Fitting an antibody to a Porphyromonas N-acetyltransferase domain

A glutamate on a helix marks the centre of our site, where all three heavy-chain binding loops of the starting antibody meet. It belongs to our target, an N-acetyltransferase domain-containing protein from Porphyromonas. Every structure and binding effect here is computed, and none is measured.

Target sequence: MTQISTSPKIQTSISATDGRIALIAGDEELGYLTFRVTPTGVALAEHTFVQPEHEGKGYAGLLAKAFFELCAQRGLRVRPICPYIKAYIHRHPELESFLEG

Starting antibody Fv: VH: EVQLVESGGGLVQPGGSLRLSCAASGFTFSDYSMSWVRQAPGKGLEWVANIYTDGSDTYYLDSLKGRFTISRDNAKNSLYLQMNSLRAEDTAVYYCARMELYSVFALDPWGQGTLVTVSS VL: DIQMTQSPSSLSASVGDRVTITCRASQGINKLLAWYQQKPGKAPKLLLYAAKYLQSGVPSRFSGSGSGTDFTLTISSLQPEDFATYYCQQSYRPPLTFGQGTKVEIK

Computed backbone of the complex, before any changes:
Amino acid sequence: MTQISTSPKIQTSISATDGRIALIAGDEELGYLTFRVTPTGVALAEHTFVQPEHEGKGYAGLLAKAFFELCAQRGLRVRPICPYIKAYIHRHPELESFLEG
Amino acid sequence: EVQLVESGGGLVQPGGSLRLSCAASGFTFSDYSMSWVRQAPGKGLEWVANIYTDGSDTYYLDSLKGRFTISRDNAKNSLYLQMNSLRAEDTAVYYCARMELYSVFALDPWGQGTLVTVSS
Amino acid sequence: DIQMTQSPSSLSASVGDRVTITCRASQGINKLLAWYQQKPGKAPKLLLYAAKYLQSGVPSRFSGSGSGTDFTLTISSLQPEDFATYYCQQSYRPPLTFGQGTKVEIK
């Protein structure tokens, strides 16, 4: 490959009790989202972080999207603790169906 | 235009193997989870497997675990289904489909399908 | 697994008829239900998602309702192009599961 893509990519690390979703461009981590998983199948979205020099580029939205995608894939319901995920749901009210009851 | 095109189907004997491919275009493939769904002739739809956006998580219909493997190559915009130890009941049209979060994980679009026939 | 049961398995109707198809989930799935239309030899096509929202390009004669376990697809005035098989599908919990299908035939 003669050209290195600078488009951000999602990389995920998840265990039975917690997980981390990172947004990567080349060798640089642009931001991340961390969450914990309860024994009853609820993902607690705890932190969403984007590097200050990369703010305002929609990257936190990409992390949130990836988080909800993963929760749907695993049948997890969401408890939005972090302020960004709360705001994300307001912008995408169709995702309310994924919230813990 | 968003398109999904399956290939790799054909006639195979019981116990054989096939690898299905699904070529994606018209969207950022790596942003979406993907599914394989099958339909036996004259029958209903049966979900086969899902794969997460970065390929890090997969899930299968229980009866297919150990025989079928879903994978993806995001650099090539391609989804795959490796099918081993094929049986007559695996005869079906196999569809790839994109999972859409904002449609609450509905499947849109679907490919046109590729036929797998498992017969002596 | 969440089982999806459609009723009826088939029906015959005339152009202009109001058609109602039901789908019942074996446990609550909130509104995480989609409806698909499939014509012979073709791939399924998404009609409605989240129980009631029309996919882009789907005519307004299609509507959906329900939450929890009981869901309904309604075609208010059946058109010639609506003769097809219809499937519901839940996305609440893996594995994804479909109803067995409802074939809508011309009378």

That glutamate is E69. Antibody residues carry H: for heavy chain or L: for light chain, target residues have no prefix, and numbering runs sequentially along each chain. Each mutant is built on and compared with the running best, initially the starting antibody.

1. Problem: H:Y52, in CDR-H2, lies against E69 and L70 and hydrogen-bonds to the backbone of A66. Should H:Y52R go into the affinity-maturation round? Solution: No; it seems to undermine predicted binding severely. The mutant finds no reliable placement on the target. Arginine could pair with E69, but probably cannot replace a flat ring whose hydroxyl reaches the helix backbone.

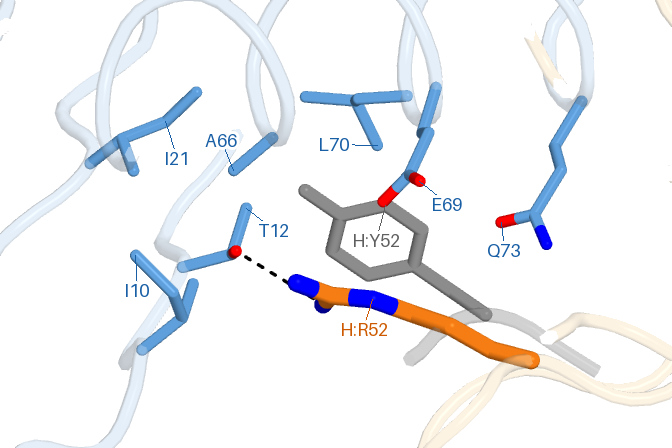
H:Y52R near A66, E69 and L70, with the old side chain gray, the new one orange and target residues blue. Each close-up shows one of several predicted models, with close polar atoms joined by dashes; a bond that most other predictions lack is treated as absent in the text.

2. Problem: H:Y102, in CDR-H3, rests on K65 and H92 and hydrogen-bonds to Y88. Does H:Y102E cost us anything in binding? Solution: No cost; predicted binding holds, and the running best stays. The glutamate only grazes K65 and E94. H:D31 loses its backbone hydrogen bond to K65, and H:L101 its packing on E69 and F98. New contacts may compensate: H:Y32 with K65, H:Y52 with Q73, and H:V104 with E94.

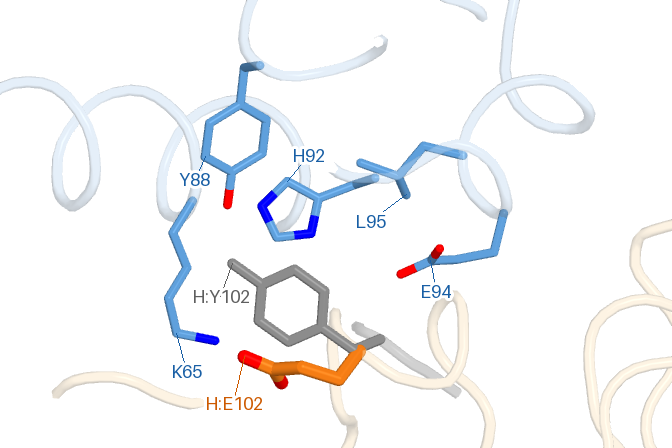
H:Y102E beside K65, Y88, H92 and E94.

3. Problem: Return to H:Y52 and its hold on A66, E69 and L70. Predict the direction in which H:Y52E shifts affinity. Solution: Downward; modelled affinity drops steeply, and the complex becomes uncertain. Glutamate may repel E69, but since both charges fare badly here, losing the tyrosine is the likelier shared cause.

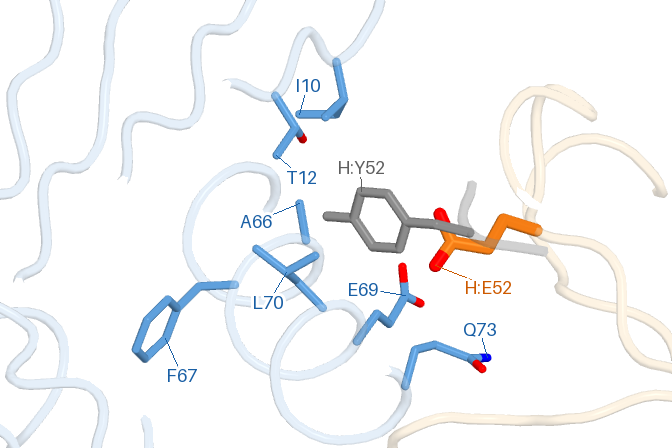
H:Y52E beside A66, E69 and L70.

4. Problem: H:D57, in CDR-H2, sits against Q73 and R74, with a hydrogen bond to the first and a salt bridge to the second. Should H:D57H go into the maturation round? Solution: No; predicted binding is far weaker, with no dependable arrangement of the partners. Histidine lacks the negative charge that presumably holds this loop to R74.

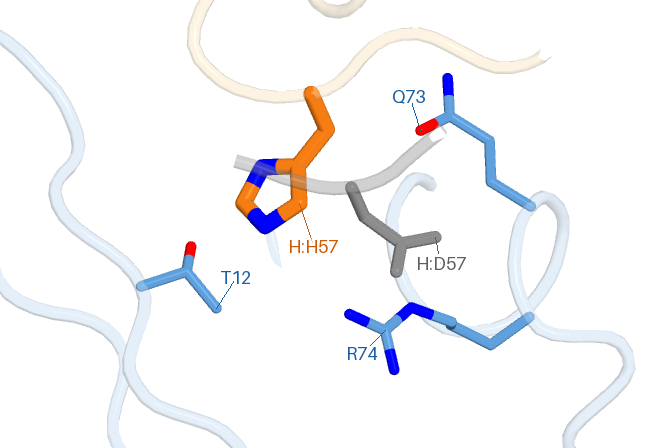
H:D57H near Q73 and R74.

5. Problem: H:V104, in CDR-H3, leans on the ring of F98. Does H:V104K cost us binding? Solution: Yes, a great deal of predicted binding is lost, and the antibody has no clear placement. Although E94 is nearby, a long, charged lysine probably fits poorly where a compact hydrophobic group meets an aromatic ring.

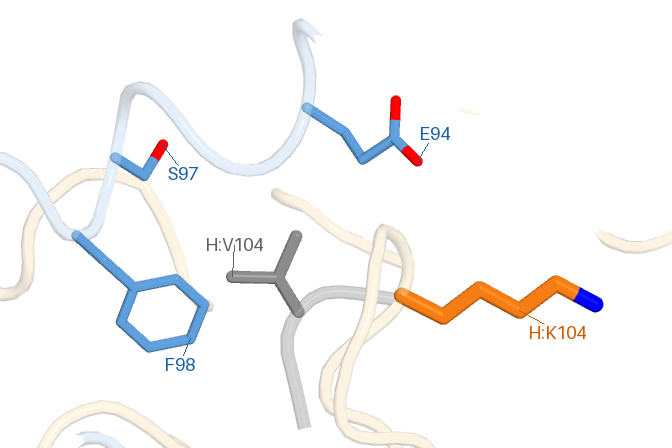
H:V104K laid onto the earlier design's pose, near E94, S97 and F98.

6. Problem: H:S33, in CDR-H1, hydrogen-bonds to E69. Which way does H:S33R shift affinity? Solution: Downward; computed affinity falls sharply, leaving no trustworthy complex. A salt bridge to E69 looks possible on paper, but there may be too little room for a side chain so much larger than serine.

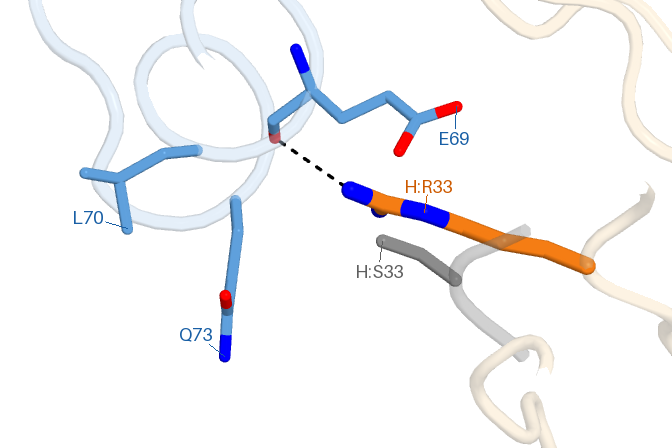
H:S33R near E69, L70 and Q73.

7. Problem: H:N50, in CDR-H2, only brushes Q73. Does H:N50T belong in the maturation round? Solution: No; it seems to weaken predicted binding greatly, and the binding mode is unresolved. So faint a contact does not explain this. Perhaps the asparagine supports the antibody's own loops in a way that branched threonine cannot.

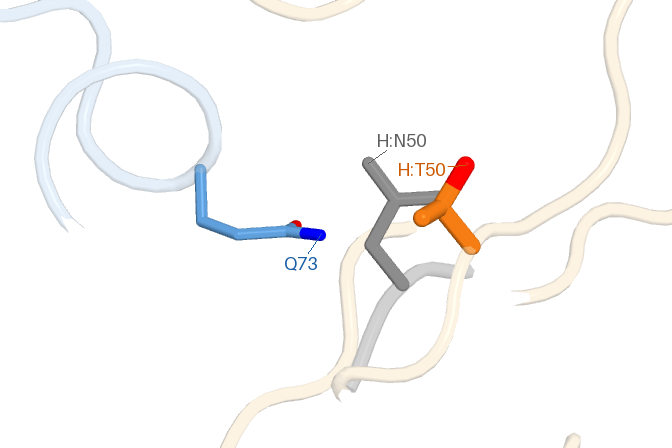
H:N50T beside Q73.

8. Problem: L:Y92, in CDR-L3, lies along R77 and hydrogen-bonds to it through its own backbone. Does L:Y92N cost us anything? Solution: No cost; modelled binding holds, and we keep the running best. Asparagine also hydrogen-bonds to R77, while L:P94 loses touch with G75. A polar contact apparently serves here about as well as the ring does.

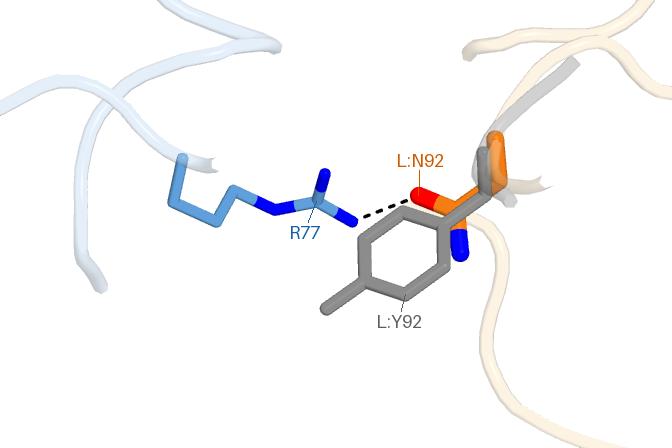
L:Y92N beside R77.

9. Problem: H:T53, in CDR-H2, rests against E69. Predict how H:T53R shifts affinity. Solution: Upward; predicted affinity rises, and this mutant becomes the running best. Arginine forms a salt bridge with E69 and lies against I10 and A66, while H:V104 picks up E94. The charge pair and added packing likely outweigh repulsion from nearby K65.

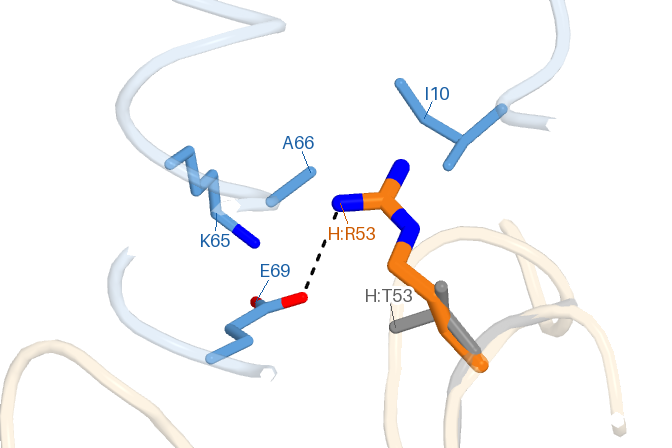
H:T53R among I10, K65, A66 and E69.

10. Problem: With H:R53 in place, H:D57 still hydrogen-bonds to Q73 and both contacts and salt-bridges R74. Should H:D57Q go into the maturation round? Solution: No; predicted binding suffers heavily, and no convincing complex emerges. Glutamine can hydrogen-bond but, like histidine, is larger than aspartate and lacks its charge. Both results suggest that this spot needs a short acid.

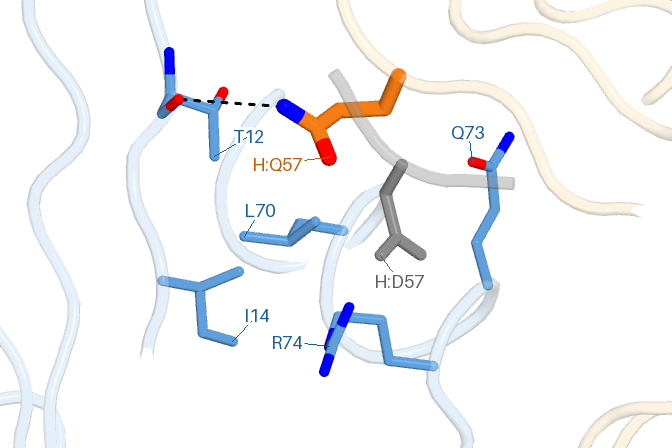
H:D57Q near Q73 and R74.

11. Problem: In the running best, H:S33 no longer makes steady contact with the target. Does H:S33Y cost us binding? Solution: Yes, the predicted loss is large, and the antibody's position becomes uncertain. Tyrosine and arginine share bulk, so the serine probably matters more for being small than for its earlier hydrogen bond.

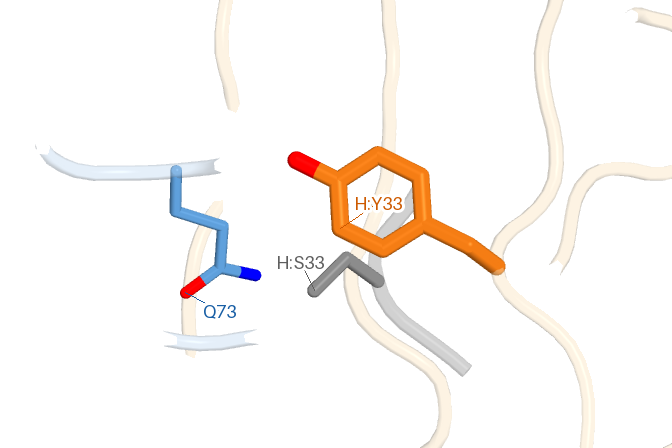
H:S33Y near Q73.

12. Problem: H:F105, in CDR-H3, now sits on A72 and Q73. In which direction does H:F105W move affinity? Solution: Upward; computed affinity rises substantially, giving a new running best. Tryptophan keeps both contacts and also reaches E69, which phenylalanine touched in the starting antibody. Its broader ring system likely covers this face of the helix more fully.

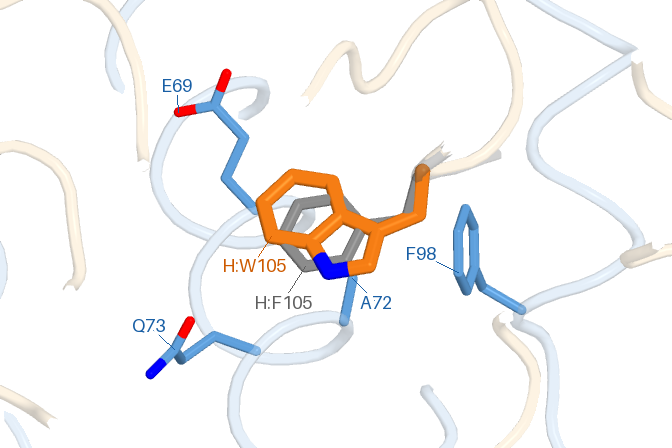
H:F105W with E69, A72, Q73 and F98.

13. Problem: H:Y59, in CDR-H2, makes only glancing contact with Q73. Should H:Y59V go into the maturation round? Solution: Yes; it seems to boost predicted binding, and it joins H:R53 and H:W105 in the running best. Valine also just skims Q73, so the contacts do not explain the gain. A smaller side chain might let its neighbours settle more comfortably.

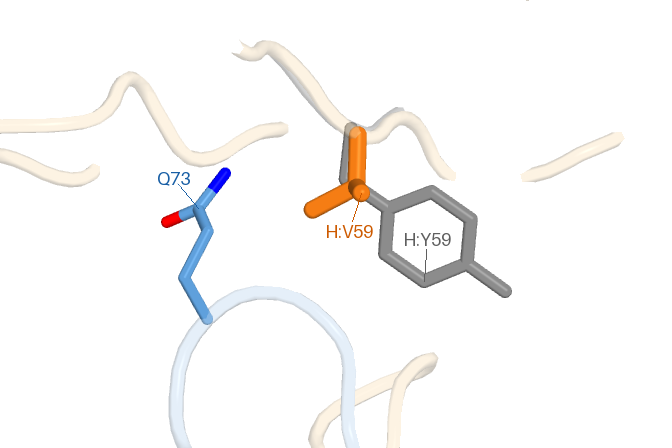
H:Y59V near Q73.

14. Problem: L:L32, in CDR-L1, nestles against S97 and F98. Does L:L32F cost us anything? Solution: No cost; predicted binding holds, but without a gain the mutation is not carried forward. Phenylalanine keeps both contacts and adds R77. L:N30 loses its hydrogen bond to the S97 backbone, and contact with E94 passes from H:V104 to H:Y102. These changes may cancel out.

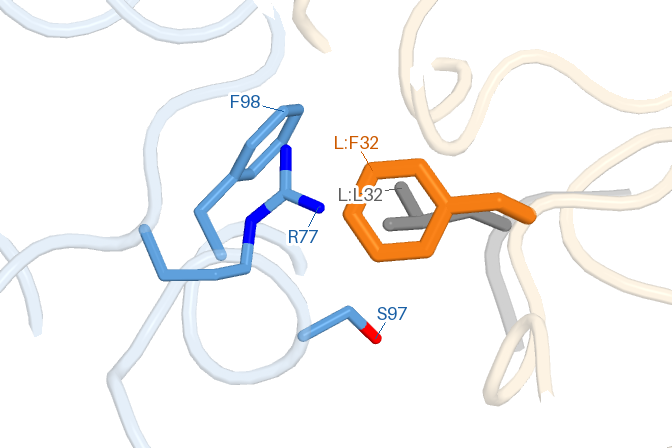
L:L32F beside R77, S97 and F98.

15. Problem: Consider L:L32 again, still against S97 and F98. Predict the direction in which L:L32I shifts affinity. Solution: Neither direction; modelled affinity is about unchanged, and leucine stays. Isoleucine touches the same residues, suggesting that this position accepts hydrophobic side chains of several shapes.

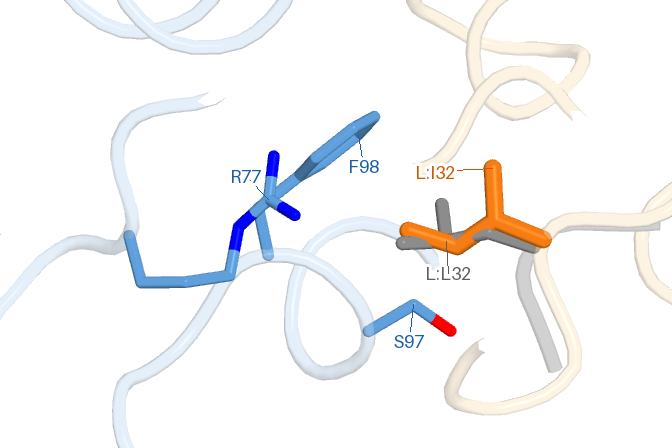
L:L32I beside R77, S97 and F98.

The best design overall combines H:T53R, H:F105W and H:Y59V. It is predicted to bind far better than the starting antibody, with a confidently modelled interface.

Final antibody Fv: VH: EVQLVESGGGLVQPGGSLRLSCAASGFTFSDYSMSWVRQAPGKGLEWVANIYRDGSDTVYLDSLKGRFTISRDNAKNSLYLQMNSLRAEDTAVYYCARMELYSVWALDPWGQGTLVTVSS VL: DIQMTQSPSSLSASVGDRVTITCRASQGINKLLAWYQQKPGKAPKLLLYAAKYLQSGVPSRFSGSGSGTDFTLTISSLQPEDFATYYCQQSYRPPLTFGQGTKVEIK

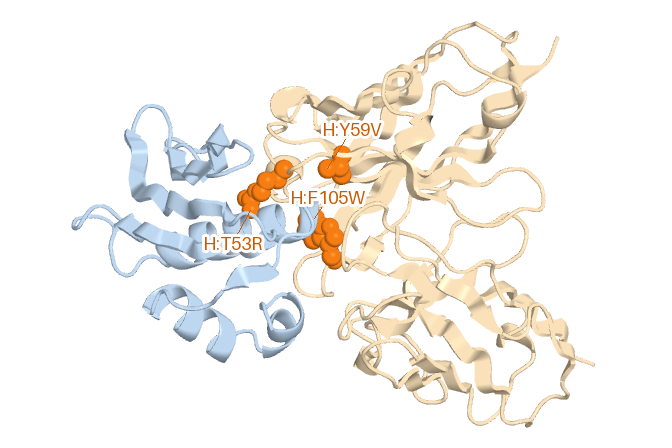
The final complex, with the target pale blue, the antibody pale orange and the side chains that differ from the start as orange spheres.

What, then, does this target want? The predictions favor a close fit along the helix from K65 to R74: tyrosine at H:52 reaching the A66 backbone, arginine at H:53 pairing with E69, aspartate at H:57 pairing with R74, and tryptophan at H:105 covering E69, A72 and Q73. Around F98 they favor hydrophobic side chains, with valine at H:104 and leucine, isoleucine or phenylalanine at L:32. H:L101 also packs there and H:D54 hydrogen-bonds to T12, though neither is tested by mutation. Valine at H:59 and asparagine at H:50 are preferred for reasons the contacts leave open, while H:102 tolerates glutamate and L:92 asparagine.

The predictions argue against bulk at H:33, charge at H:52, lysine at H:104 and removing the acid at H:57. An opposite charge nearby is not enough: of the arginines tried around E69, only the one at H:53 is predicted to help.